# Mutating a minibinder against a DUF4286 family protein

The surface this binder covered, on a DUF4286 family protein from Novosphingobium sp., ran from a helix through a stretch of loops and a short helical turn. It mixed greasy methionine, leucine and proline side chains with small residues and a few charges. The binder, 76 residues long, laid two helices against it.

Target sequence: MAKYVMVVPTAPTRGQDDDYNAWYDNVHVGEVCSIPGINSCRRFEAAPDSSPNDPPSPYLAIYEIETDDVDSVVAELSRQAGAGEMNMSPALDLEQARMWVYRQR

Starting binder: QEEEELTEAERRRLIEQLRRALRALRRMKREQPSSSSFFIFIYNAFMYLFRRVLRSGGNEEAREVFREAREVFAQQ

Structure prediction before any mutation:
Amino acid sequence: MAKYVMVVPTAPTRGQDDDYNAWYDNVHVGEVCSIPGINSCRRFEAAPDSSPNDPPSPYLAIYEIETDDVDSVVAELSRQAGAGEMNMSPALDLEQARMWVYRQR
Amino acid sequence: QEEEELTEAERRRLIEQLRRALRALRRMKREQPSSSSFFIFIYNAFMYLFRRVLRSGGNEEAREVFREAREVFAQQ
């Protein structure tokens, strides 16, 4: 098995920060971490005053993954969203969402 | 309680968010012509929210947004 991080900068829909954070913390993290291979998540707020480069988003989620097939883990996330098994919130701004996968050396 | 009726203001907001998601889908297609798992996730999140609009009554604007999204997804 190899170790990865899934790096997910996101933003709330304008004016919906509280709904977005409540949904992310209380619903979304748990649903994503229920996927086999996704072990944990830590969430962060941008610190733009301490960042030499502009952060890509006001919030960041980092998921720790351990798997022998990372493409299957990411595909399962997509499948659950399509099957209605994942609760998506309109407070998440889909336009600003990004995702990167990095493998631990 | 799962299928609460949307007010007109809520429907308009949701349709606007669907148009924002459509812009993201088009951008991702330009940047990564082969469909990624993340593109599929965003498309499915789009469909999740779109189904809520349809259950609340739907309208021509929502159907137009849906047709545009299908065009983006159909490019393979």
């Amino acid at each position: 098995m190899a170790k990865y991080v899934m790096v997910v900068p996101t933003a709330p829909t304008r004016g919906q920060d509280d709904d977005y954070n409540a949904w992310y913390d209380n619903v979304h993290v748990g649903e994503v971490c229920s996927i086999p291979g996704i072990n944990s998540c830590r969430r962060f707020e941008a610190a733009p005053d301490s960042s030499p480069n502009d952060p890509p988003s006001p919030y960041l989620a980092i998921y720790e993954i351990e798997t022998d097939d990372v493409d299957s883990v990411v595909a399962e996330l997509s499948r659950q969203a399509g099957a209605g098994e994942m609760n998506m919130s309109p407070a998440l701004d889909l336009e600003q969402a990004r995702m990167w996968v990095y493998r631990q050396r | 309680q799962e299928e609460e009726e949307l007010t007109e203001a809520e429907r308009r907001r949701l349709i606007e968010q669907l148009r924002r998601a459509l812009r993201a889908l088009r951008r991702m297609k330009r940047e990564q012509p082969s469909s990624s798992s993340f593109f599929i996730f965003i498309y499915n999140a789009f469909m999740y929210l779109f189904r809520r609009v349809l259950r609340s009554g739907g309208n021509e604007e929502a159907r137009e947004v849906f047709r545009e999204a299908r065009e983006v997804f159909a490019q393979q």

At the start, the binder's first helix faced the target's Pro90, Asp93, Leu94 and Glu95, while its second reached Leu77, Ser78, Met88 and the stretch from Ala97 to Met99. Each mutant was made from the best design so far and compared with it. All structures and binding effects here were computed from models, not measured.

## Phenylalanine 46 to tyrosine, tyrosine 48 to leucine

Changing phenylalanine 46 to tyrosine and tyrosine 48 to leucine greatly reduced predicted binding. On the second helix, Phe46 had only grazed the target's Leu94, while Tyr48 had rested on its Asn87 and Met88. The mutant could not be placed reliably, so neither the added hydroxyl nor the lost ring could be singled out.

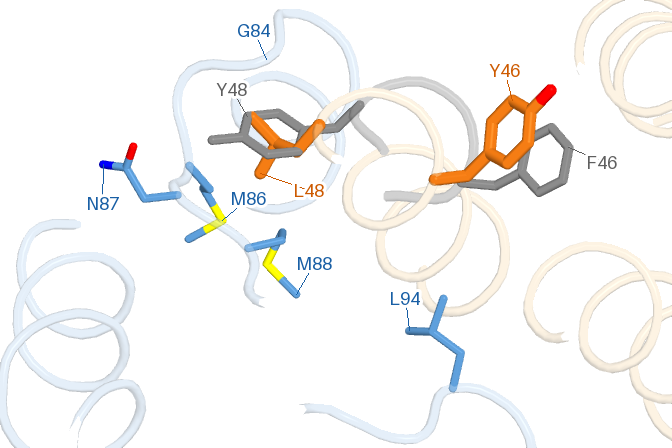
Tyrosine 48 to leucine and phenylalanine 46 to tyrosine, with old side chains gray, new ones orange, and target residues including Asn87, Met88 and Leu94 blue. Throughout, dashed lines are the polar contacts of just the one model drawn; some don't hold up in repeat predictions, and the text doesn't count them.

## Alanine 45 to threonine

With alanine 45 changed to threonine, predicted affinity increased, and this became the best design so far. Alanine had touched the target's Met88 and Leu94, whereas threonine touched just Met88.

Elsewhere, binder Arg13 reached the target's Pro90, and binder Gln17 left Thr13 for Leu94. Binder Ser37 lost its packing on the target's Val74 and its backbone hydrogen bond to Ser78, which now bonded to binder Phe41. The branched side chain may have nudged the helices into a better seat.

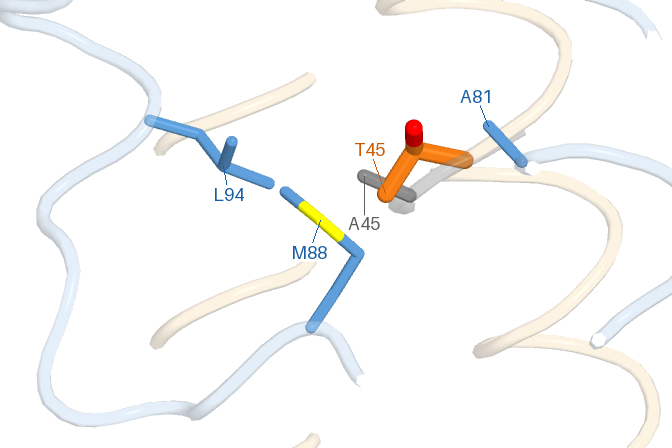
Alanine 45 to threonine, near the target's Ala81, Met88 and Leu94.

## Tyrosine 48 to tryptophan

The mutant taking tyrosine 48 to tryptophan was far less likely to bind, by the model. In the best design so far, Tyr48 now lay against the target's Gly82, Ala83 and Gly84, small residues that let a flat ring approach the backbone. Tryptophan gave no dependable complex, perhaps because its larger ring system fitted that surface poorly.

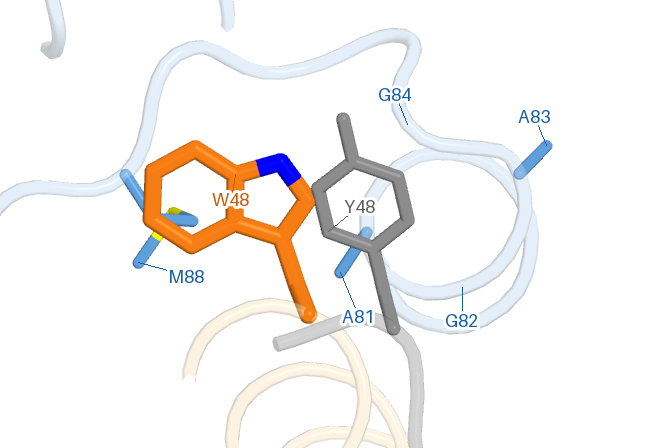
Tyrosine 48 to tryptophan, beside the target's Gly82, Ala83 and Gly84.

## Alanine 21 to arginine, alanine 24 to tyrosine

Mutating alanine 21 to arginine and alanine 24 to tyrosine produced what was expected to be a much weaker binder. These first-helix alanines had sat against the target's Leu94 and Glu95, respectively. A methyl group in contact implies little spare room, so crowding was a plausible cause, though the mutant's position was too uncertain to confirm it.

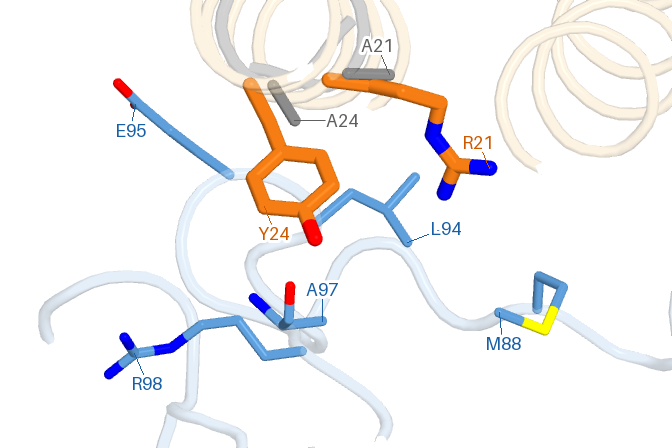
Alanine 21 to arginine and alanine 24 to tyrosine, laid onto the earlier design's pose by the target's Leu94 and Glu95.

## Alanine 21 to asparagine, phenylalanine 38 to glutamate

Predicted binding fell sharply with alanine 21 to asparagine and phenylalanine 38 to glutamate. Ala21 had met the target's Leu94, and Phe38, on the second helix, had covered its Ala97, Arg98 and Met99. No convincing arrangement emerged. Both mutations put polar groups where nonpolar ones had packed, and the nearby Arg98 evidently offered glutamate no rescue.

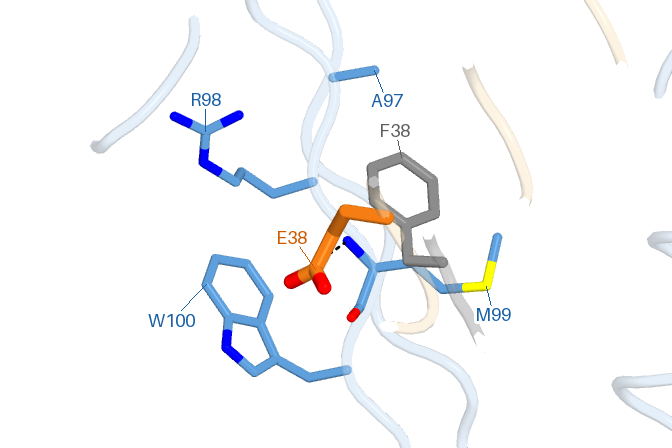
Phenylalanine 38 to glutamate, by the target's Ala97, Arg98 and Met99.

## Phenylalanine 41 to leucine, leucine 49 to glutamate

Together, phenylalanine 41 to leucine and leucine 49 to glutamate strongly decreased predicted affinity. Phe41 had nestled among the target's Leu77, Ser78, Ala81, Met86 and Met88, while Leu49 had only brushed Met88. The model found no secure fit. Leucine may have underfilled the site, or the new charge may have been unwelcome near methionine.

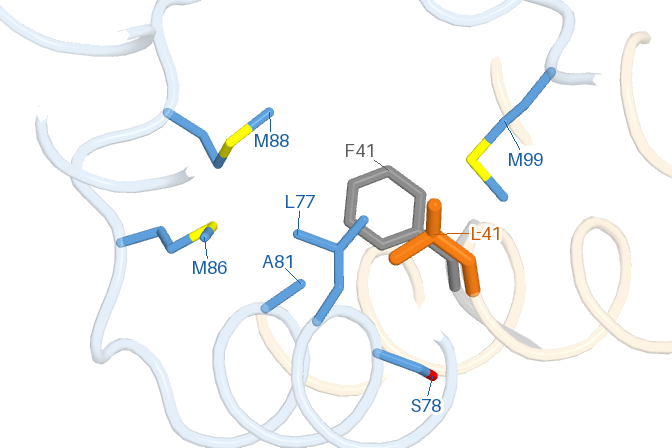
Phenylalanine 41 to leucine, among the target's Leu77, Ser78, Ala81, Met86 and Met88.

## Arginine 11 to lysine, arginine 20 to alanine

Changing arginine 11 to lysine and arginine 20 to alanine improved predicted binding, and both were carried forward. Position 11 had no lasting target contact either way. Arg20 had formed salt bridges with the target's Asp93 and Glu95, while alanine simply rested on Glu95.

The contacts did not explain the gain. Exposed salt bridges can be worth little once the cost of shedding water and immobilizing a long side chain is paid, and these appeared dispensable.

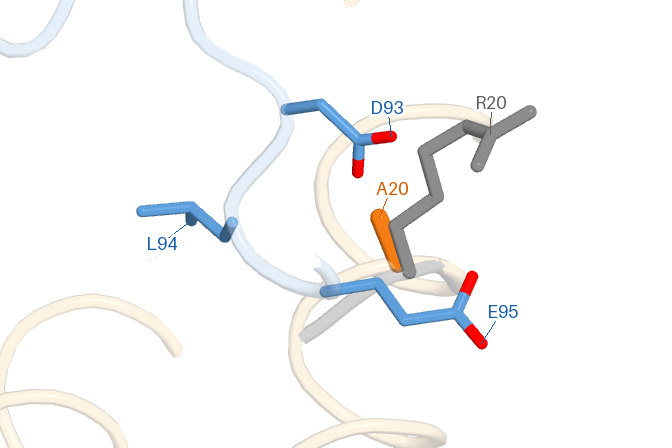
Arginine 20 to alanine, opposite the target's Asp93, Leu94 and Glu95.

## Asparagine 44 to alanine

Asparagine 44 to alanine left predicted binding about unchanged and was not kept. On the second helix, asparagine had hydrogen-bonded to the backbone of the target's Ser78 and touched Gly82. Alanine only skimmed that area, and binder Gln17 and Phe41 lost their packing on the target's Leu94 and Ser78, respectively. The hydrogen bond apparently added little overall.

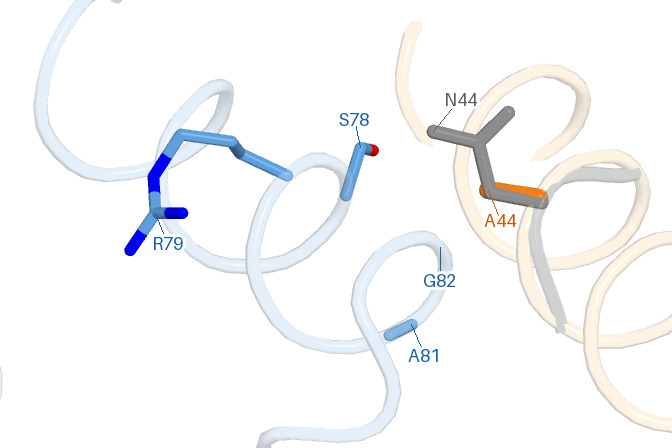
Asparagine 44 to alanine, near the target's Ser78, Ala81 and Gly82.

## Glutamine 17 to lysine, alanine 21 to serine

By the model, glutamine 17 to lysine with alanine 21 to serine made binding much less likely. Gln17, on the first helix, had hydrogen-bonded to the target's backbone at Met88 and Ser89 and lain against Pro90 and Leu94. Ala21 had also touched Leu94. The mutant had no trustworthy placement, possibly because a charge or a hydroxyl sat badly beside that leucine.

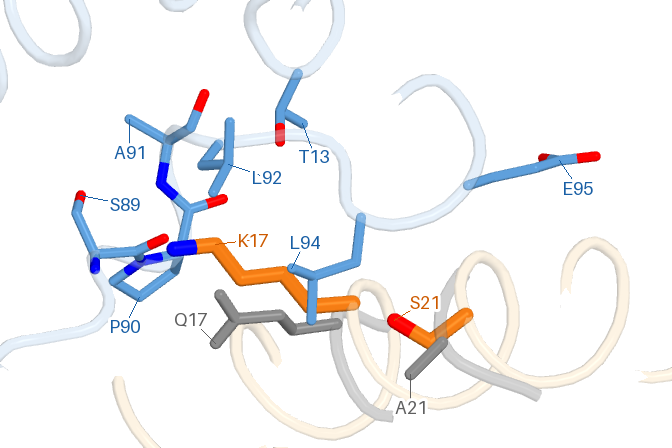
Glutamine 17 to lysine and alanine 21 to serine, laid onto the earlier design's pose near the target's Ser89, Pro90 and Leu94.

## Phenylalanine 38 to valine, phenylalanine 41 to glutamine

A far weaker binder was expected from phenylalanine 38 to valine and phenylalanine 41 to glutamine. The rings had covered the target's Ala97 to Met99 stretch and its site around Leu77 and Met88. Without them, the model could not settle on a complex. Valine is shorter and glutamine is polar, so both probably offered poorer nonpolar packing.

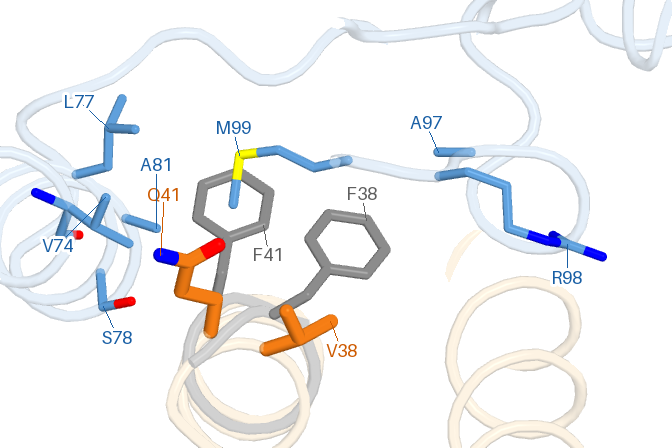
Phenylalanine 41 to glutamine and phenylalanine 38 to valine, laid onto the earlier design's pose by the target's Leu77, Ala81, Arg98 and Met99.

## Glutamine 17 to lysine, isoleucine 40 to serine

Pairing glutamine 17 to lysine with isoleucine 40 to serine caused a large drop in predicted affinity. Ile40, on the second helix, had made only glancing contact with the target's Ser78, whereas Gln17 had been well engaged between Met88 and Leu94. The mutant's position was unresolved. Suspicion fell on lysine, shared with the earlier mutant at this position, although it was never tried alone.

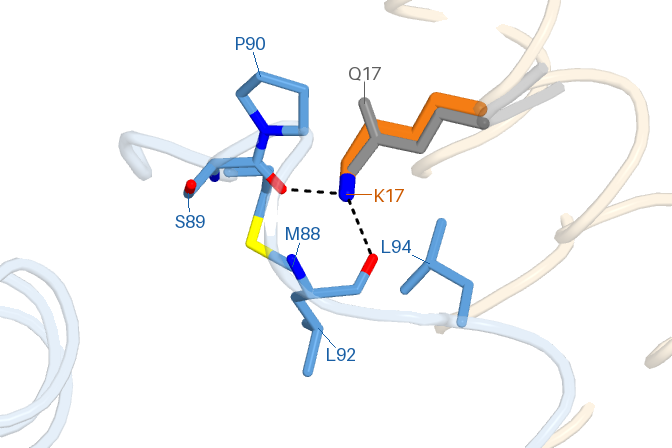
Glutamine 17 to lysine, by the target's Met88, Ser89, Pro90 and Leu94.

## Leucine 14 to glutamine, phenylalanine 41 to tyrosine

Predicted affinity hardly moved with leucine 14 to glutamine and phenylalanine 41 to tyrosine, and neither was retained. Position 14, on the first helix, lost a faint touch on the target's Pro90. Tyr41 still packed against the target's Leu77, Ser78 and Ala81, but lost Met86, Met88 and the backbone hydrogen bond to Ser78. Set beside the leucine and glutamine mutants at 41, this suggested that keeping a ring mattered.

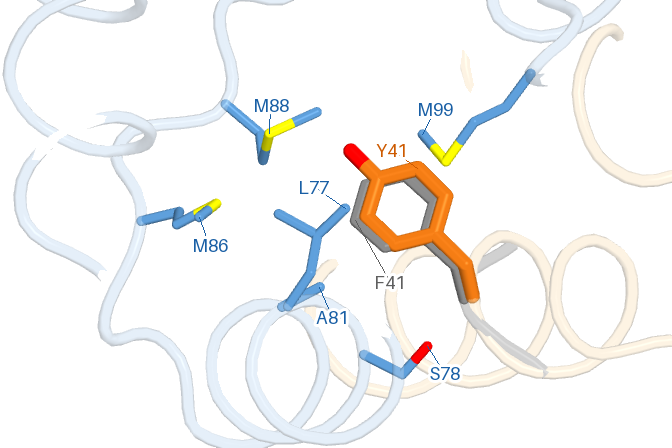
Phenylalanine 41 to tyrosine, among the target's Leu77, Ser78, Ala81, Met86 and Met88.

## Arginine 23 to glutamine, tyrosine 48 to phenylalanine

Arginine 23 to glutamine and tyrosine 48 to phenylalanine reduced predicted binding by a wide margin. Arg23, on the first helix, had made a salt bridge with the target's Glu95, and Tyr48 had covered Gly82 to Gly84. No reliable complex formed in the model. Losing the charge or the hydroxyl could have been responsible, though Tyr48's contacts showed no hydrogen bond to explain a need for the latter.

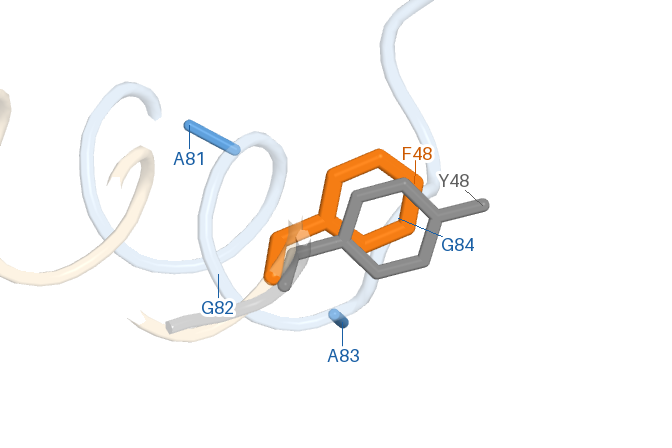
Tyrosine 48 to phenylalanine, beside the target's Gly82, Ala83 and Gly84.

## Serine 37 to alanine

Mutating serine 37 to alanine made no appreciable difference to predicted binding, so serine stayed. Either side chain, on the second helix, just grazed the target's Val74 and Ser78, and binder Asn44 picked up packing on Ser78. The serine hydroxyl seemed to be doing little.

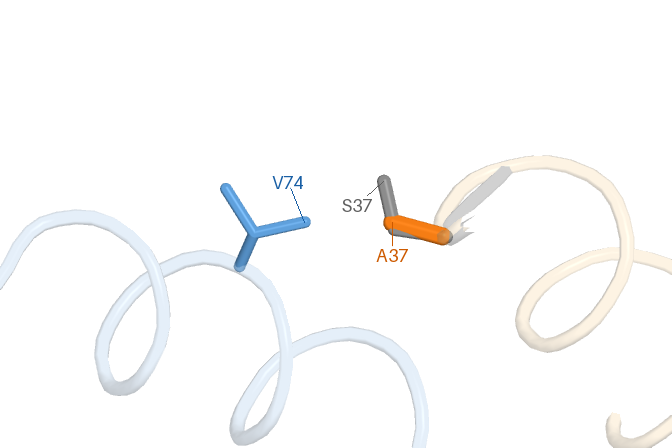
Serine 37 to alanine, near the target's Val74.

## Arginine 13 to glutamine, arginine 51 to aspartate

With arginine 13 to glutamine and arginine 51 to aspartate, the mutant was about as likely to bind, by the model, and was set aside. Position 13 kept its packing on the target's Pro90 but lost a hydrogen bond to its Gln16. Position 51, on the second helix, gave up one to the backbone of the target's Gly82, and binder Gln17 slipped off Leu94. These peripheral hydrogen bonds appeared to contribute little.

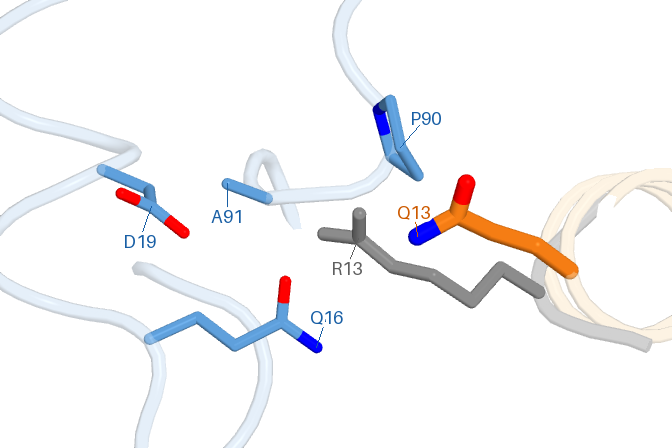
Arginine 13 to glutamine, near the target's Gln16 and Pro90.

## Glutamine 17 to methionine, leucine 54 to glutamate

Glutamine 17 to methionine and leucine 54 to glutamate increased predicted affinity, and both were kept. Methionine gave up glutamine's hydrogen bonds to the target's backbone and instead packed along Met88, Ser89, Pro90 and Leu94. A flexible, uncharged, greasy chain plausibly suited this largely nonpolar patch, which also fitted the poor showing of the lysine mutants. Position 54, on the second helix, had no steady target contact before or after, but its share of the gain could not be separated.

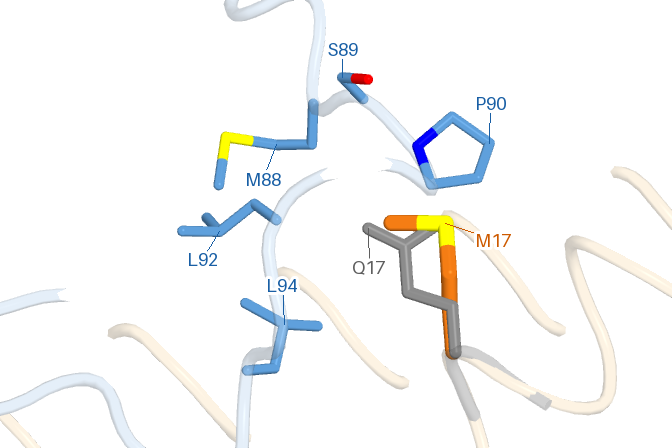
Glutamine 17 to methionine, against the target's Met88, Ser89, Pro90 and Leu94.

## The final design

That last mutant was the best overall. It carried Lys11, Met17, Ala20, Thr45 and Glu54, had a confidently modelled interface, and was expected to be a much stronger binder than the starting design.

Final binder: QEEEELTEAEKRRLIEMLRAALRALRRMKREQPSSSSFFIFIYNTFMYLFRRVERSGGNEEAREVFREAREVFAQQ

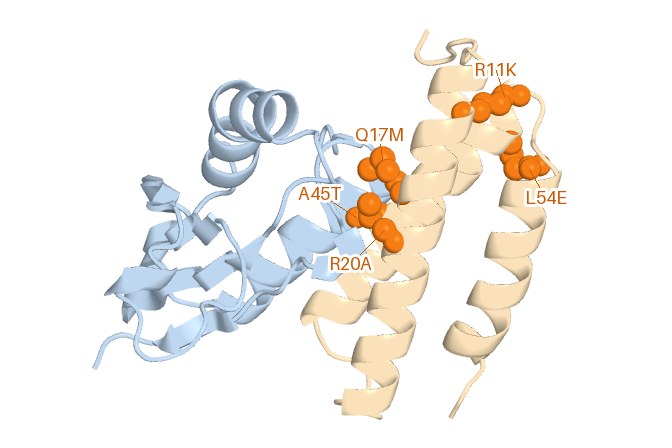
The whole final complex, with the target pale blue, the binder pale orange, and side chains that differ from the start as orange spheres.

## What this target wants from a binder

On the binder's second helix, the predictions favored aromatic rings: phenylalanine at 38 against the target's Ala97 to Met99, phenylalanine or tyrosine at 41 by Leu77 and Ala81, and tyrosine at 48 over Gly82 to Gly84. Threonine beat alanine at 45, perhaps indirectly, since it was not among the final contacts.

On the first helix, they favored methionine at 17 against the target's Pro90 and Leu94, alanines at 20, 21 and 24 where the helix passed Leu94 and Glu95, and possibly Arg23 to pair with Glu95. Polar contacts from binder positions 13, 20, 44 and 51 appeared expendable.

The predictions argued against tryptophan at 48, lysine at 17, larger or polar residues at 21, and removing the rings at 38 or 41. Only the first was tested alone, but together they pointed to a surface that rewarded close, mostly nonpolar packing with side chains of the right size.